Client: The target is an AlpA family transcriptional regulator from Acinetobacter: MTLKEQYARVKQLASAPSTPEKIYTVKTGENAGMKRKVSAKPERVGLLPVSEKTIWEWVRQGKFPKPIKVSANVTVWRLSEIQAWMEEKGMGVSQ

The starting antibody Fv, numbered sequentially along each chain, is: VH: QVQLVQSGAEVKKPGASVKVSCKAFGYTFTDYYIHWVRQAPGQGLEWVGWIDPEDGETNYAQKFQGRVTMTRDTSISTAYMELSRLRSDDTAVYYCARGWPLVIALVIWGQGTMVTVSS VL: DIQMTQSPSSVSASVGDRVTIACRASESVSYYLNWYQQRPGKAPQLLIYAAFFLRSGVPSRFSGSGSGTDFTLTINSLQPEDFATYYCQQYRYYRLTFGGGTKLEIK

Consultant: All structures and binding effects here are computed rather than measured, and may be mistaken.

Client: VH Tyr32 grazes the target's Lys89 and Gly90, while VH Trp100 rests on Gly90 and hydrogen-bonds to its backbone. Does VH Y32L/W100Q retain, exceed or fall short of the starting design's binding?

Consultant: It is predicted to fall short. No reliable pose emerges. Losing aromatic surface near Gly90 may matter, but either mutation could be responsible.

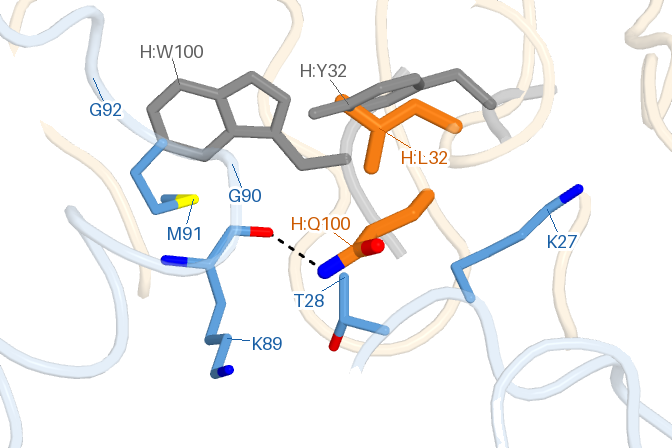
VH Y32L/W100Q near target Lys89 and Gly90, with old side chains gray, new ones orange and target residues blue. Throughout, dashed lines are the polar contacts of just the one model drawn; the text counts only contacts that most of the models share.

Client: VL Phe53 lies against the target's Leu47, Gln83 and Met86. Does binding get worse or better with VL F53I?

Consultant: Worse, the prediction says. The pose is uncertain, but isoleucine probably cannot cover this largely nonpolar patch as the ring does.

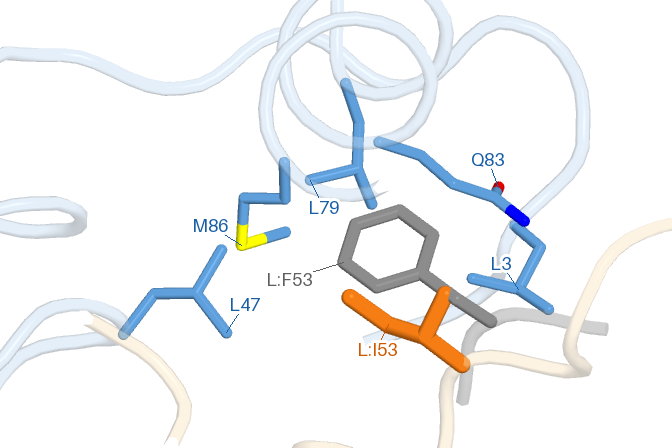
VL F53I beside target Leu47, Gln83 and Met86.

Client: VH Thr30 makes no lasting target contact. With VH T30W, is binding tightened or loosened?

Consultant: Seemingly neither, as modelled. Tryptophan finds no steady partner either, so threonine stays.

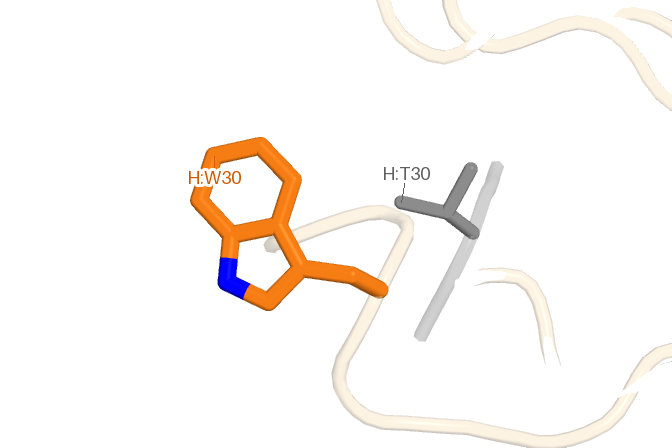
VH T30W, with no target residue close enough to draw.

Client: VL Ser30 touches target Val45. How does VL S30R compare with the starting design?

Consultant: Its predicted binding falls short, with no dependable pose. A long, charged side chain may fit poorly beside that valine.

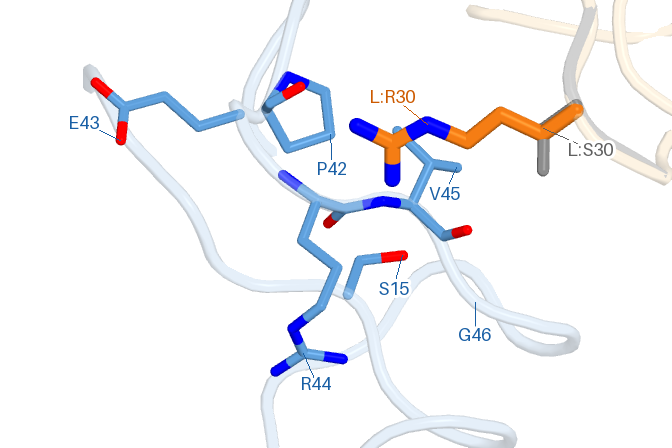
VL S30R overlaid on the earlier pose, near target Glu43, Arg44 and Val45.

Client: VL Arg92 only brushes target Val45. Is binding worse or better with VL R92Y?

Consultant: Far worse, by prediction, and the pose is unresolved. That faint contact does not explain so large a loss.

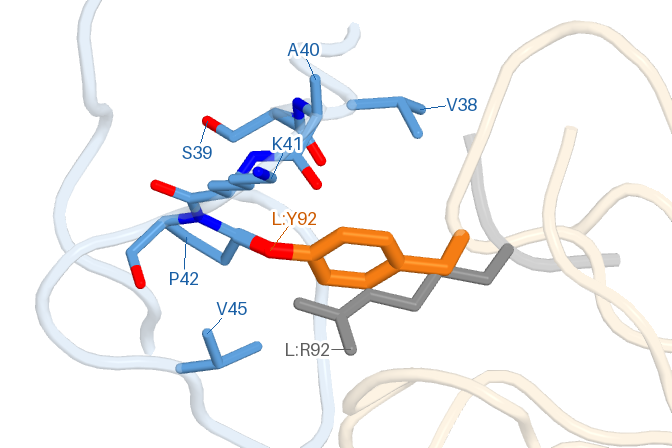
VL R92Y near target Lys41, Pro42 and Val45.

Client: VH Trp100 engages target Gly90. VL Tyr32 touches the target's Val45 and Pro49, and hydrogen-bonds to Ser15 and the Gly46 backbone. Does VH W100I/VL Y32I tighten or loosen binding?

Consultant: It is expected to loosen it, and no clear pose forms. Isoleucine side chains cannot make those hydrogen bonds, a plausible cost at either position.

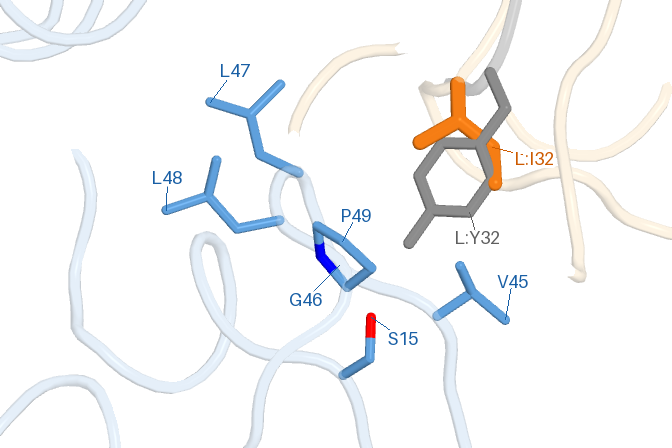
VL Y32I among target Ser15, Val45, Gly46 and Pro49.

Client: VH Ala105, in CDR-H3, has no steady partner. Does VH A105L match, exceed or trail the starting design's binding?

Consultant: It exceeds it in the prediction, becoming the best design so far. Leucine reaches the target's Gly90 and Met91, the pose shifts, and VH Trp100 gains contact with target Trp85. The longer nonpolar side chain probably fills space that alanine leaves empty.

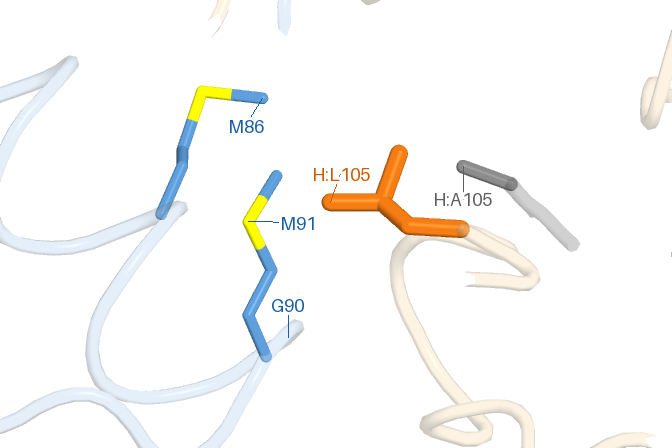
VH A105L beside target Met86, Gly90 and Met91.

Client: That leucine now covers target Gly90 and Met91. Framework residue VL Tyr49 hydrogen-bonds to the target's Gln83 and Glu87 and touches Met86 and Met91. Is VH L105P/VL Y49S worse or better?

Consultant: Predicted binding is far worse, with no trustworthy pose. Serine lacks tyrosine's reach and proline may distort the loop; either could hurt.

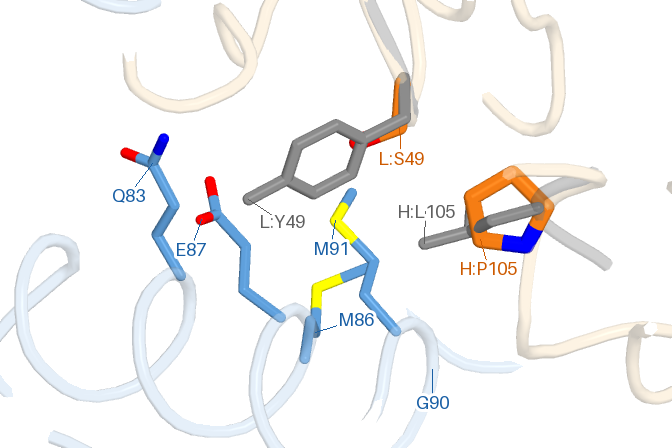
VH L105P/VL Y49S overlaid on the earlier pose, near target Gln83, Glu87 and Met91.

Client: VH Val103 sits against target Met86. With VH V103W, is binding tightened or loosened?

Consultant: Greatly loosened, as computed. The new contacts are uncertain, but tryptophan is probably too bulky for this spot.

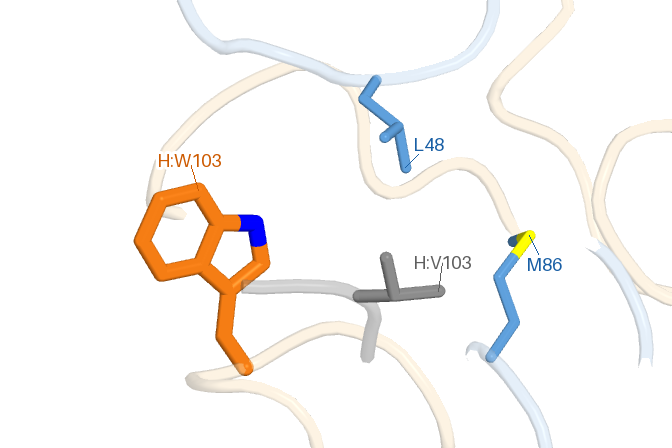
VH V103W overlaid on the earlier pose, near target Leu48 and Met86.

Client: VH Tyr32 now hydrogen-bonds to the target's Lys89 backbone, and the backbone of VL Leu54 to target Gln83. How does VH Y32F/VL L54V compare with the best design so far?

Consultant: It exceeds it in predicted binding, and both mutations carry forward. Phenylalanine settles on target Gly90, valine keeps the backbone bond, and VH Trp100 adds target Met86. Dropping the hydroxyl may let the ring sit better, though neither mutation is tested alone.

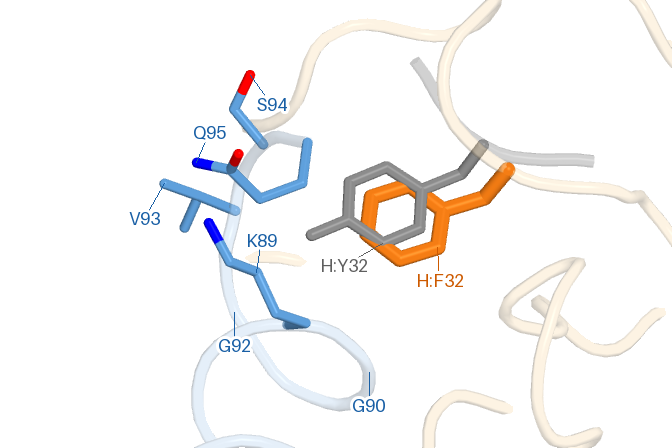
VH Y32F near target Lys89, Gly90 and Val93.

Client: VH Ile104 has no stable contact, and VH Val107 touches target Met91. Does binding get worse or better with VH I104F/V107P?

Consultant: Better, by prediction, so both are kept. Phenylalanine also lacks a steady partner, and proline still touches Met91. VH Arg98 moves a hydrogen bond from the target's Met91 backbone to that of Gly90, VL Tyr49 gains packing against target Gln83, and VH Leu105 leaves Gly90. The pair may work indirectly, by reshaping CDR-H3.

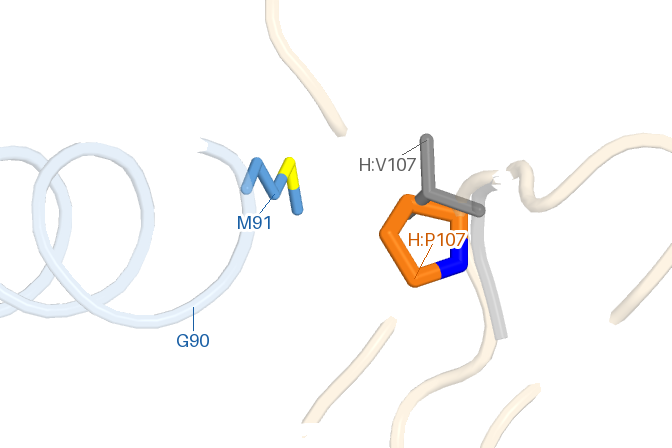
VH V107P beside target Gly90 and Met91.

Client: VH Leu105 contacts target Met91, and VL Phe52 contacts target Leu47. Does VH L105D/VL F52Y tighten or loosen binding?

Consultant: It loosens it sharply in the model, leaving no settled pose. A charge against methionine seems the likelier cause, but the added hydroxyl could contribute.

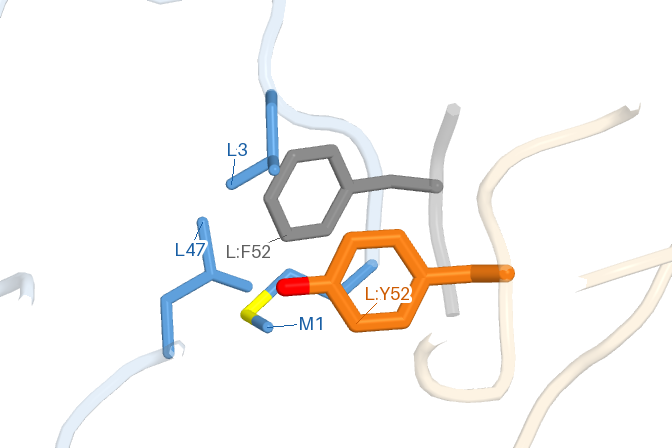
VL F52Y near target Met1, Leu3 and Leu47.

Client: VL Phe53 now nestles among the target's Leu47, Leu79, Ile82, Gln83 and Met86, while VL Arg55 touches target Met91. Where does VL F53L/R55M stand against the best design so far?

Consultant: Far short in predicted binding, with no reliable pose. Like VL F53I, it suggests this patch prefers a ring, though losing arginine may also count.

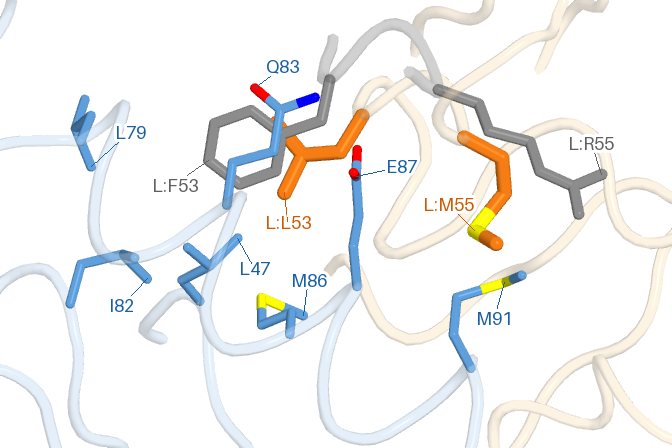
VL F53L/R55M near target Leu47, Leu79, Met86 and Met91.

Client: VH Arg98 hydrogen-bonds to the target backbone at Gly90 and Gly92. VL Ser56 bonds to target Glu87 through both backbone and side chain. Is VH R98T/VL S56N worse or better?

Consultant: Binding is expected to be worse. Threonine makes no steady contact, and asparagine lies against Glu87 with only the backbone bond left. The lost hydrogen bonds probably outweigh a new contact between VL Leu46 and target Met91.

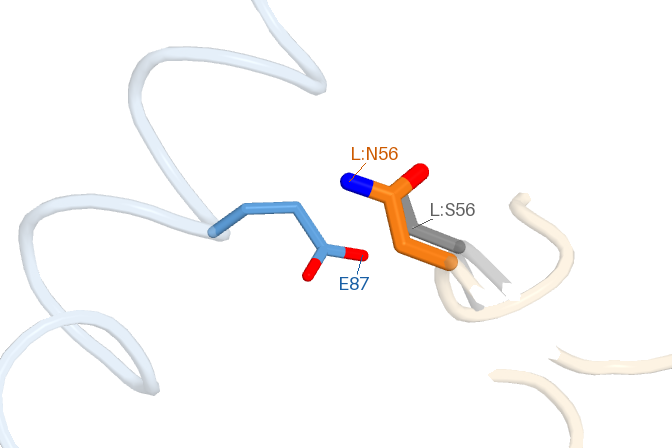
VL S56N beside target Glu87.

Client: VH Phe32 covers the target's Gly90, Val93 and Ser94, and VL Arg55 meets target Met91. With VH F32W/VL R55G, is binding tightened or loosened?

Consultant: Much loosened, as modelled, and the placement is unclear. Tryptophan may crowd the target's tail, while glycine gives up side-chain packing.

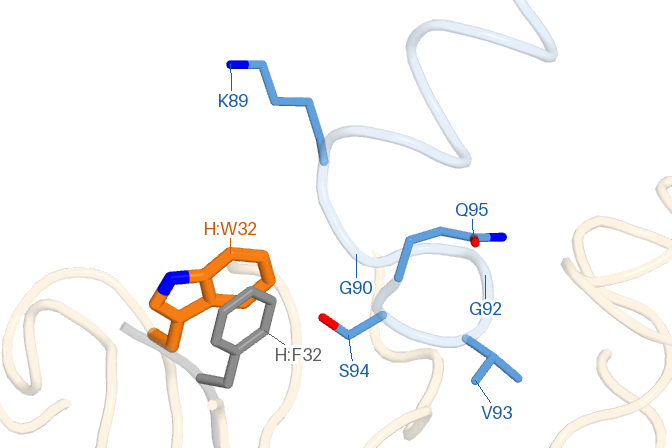
VH F32W near target Gly90, Val93 and Ser94.

Client: VH Trp100 spans the target's Trp85, Met86, Lys89 and Gly90. Does VH W100Y match, exceed or trail the best design so far?

Consultant: Its computed binding trails far behind. Tyrosine keeps only Lys89 and Gly90. VH Phe32 and VH Arg98 lose their hold on target Gly90, although VH Leu105 regains it, and VH Leu102 trades target Trp85 for Val50. The larger ring system apparently both bridges this helix and steadies its neighbours.

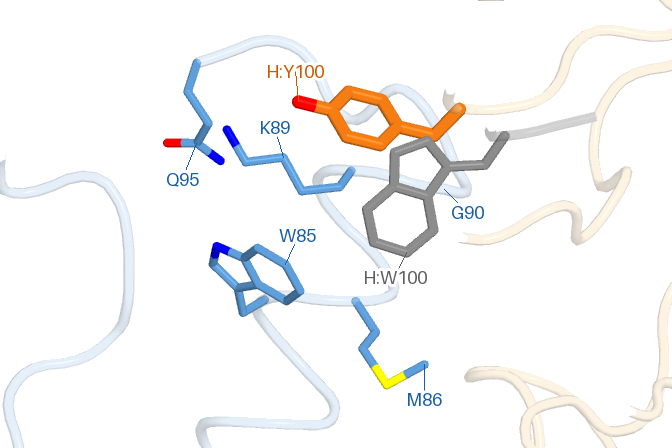
VH W100Y near target Trp85, Met86, Lys89 and Gly90.

Client: VH Phe32 and VH Arg98 both hold the target's tail between Gly90 and Ser94. Does binding get worse or better with VH F32S/R98A?

Consultant: Far worse, the prediction says, with no convincing pose. Such short side chains probably supply neither the ring's packing nor arginine's hydrogen bonds.

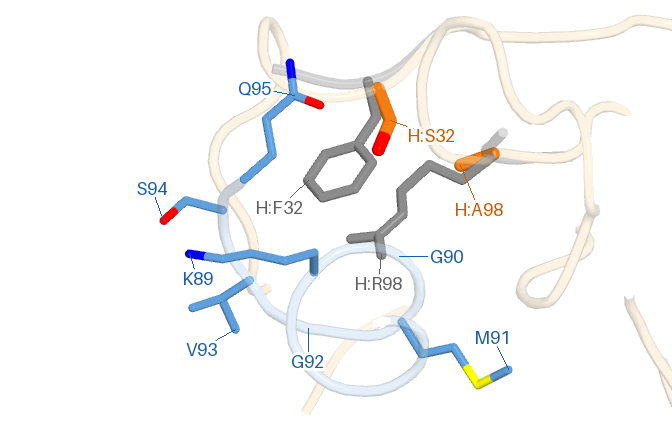
VH F32S/R98A overlaid on the earlier pose, near target Gly90, Gly92 and Val93.

Client: Which design is best overall?

Consultant: The one combining VH Y32F/I104F/A105L/V107P with VL L54V, predicted to bind far better than the start and modelled with a confident interface: VH: QVQLVQSGAEVKKPGASVKVSCKAFGYTFTDFYIHWVRQAPGQGLEWVGWIDPEDGETNYAQKFQGRVTMTRDTSISTAYMELSRLRSDDTAVYYCARGWPLVFLLPIWGQGTMVTVSS VL: DIQMTQSPSSVSASVGDRVTIACRASESVSYYLNWYQQRPGKAPQLLIYAAFFVRSGVPSRFSGSGSGTDFTLTINSLQPEDFATYYCQQYRYYRLTFGGGTKLEIK

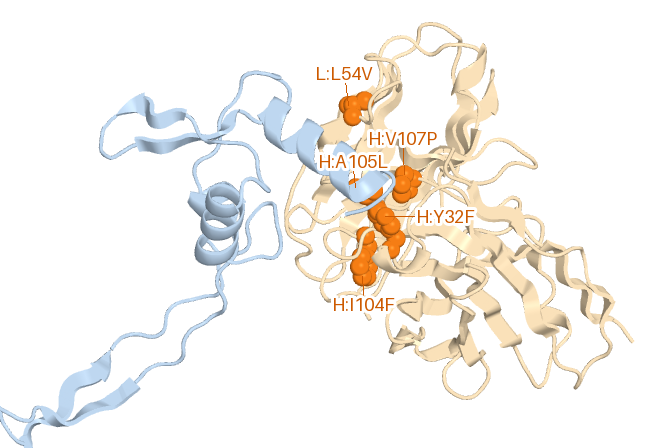
The final complex, with target pale blue, binder pale orange and side chains that differ from the start as orange spheres.

Client: What does this target want from a binder?

Consultant: The predictions favor nonpolar cover along the target helix from Leu79 to Met91. Single mutations support tryptophan at VH 100, phenylalanine at VL 53, compact valine at VH 103 and leucine at VH 105. Phenylalanine at VH 32 and 104, proline at VH 107 and valine at VL 54 have support only from paired mutations.

Around that core, they favor polar anchors: VH Arg98 on the backbone of the target's tail, VL Tyr49 on target Gln83 and Glu87, VL Ser56 on that same glutamate, and VL Tyr32 on target Ser15 and the Gly46 loop. In the final model VL Arg92 forms a salt bridge with target Glu43, which may explain its sensitivity.

They argue against extra bulk at VH 103, arginine at VL 30, replacing the central aromatics with smaller side chains and, less certainly, aspartate or proline at VH 105.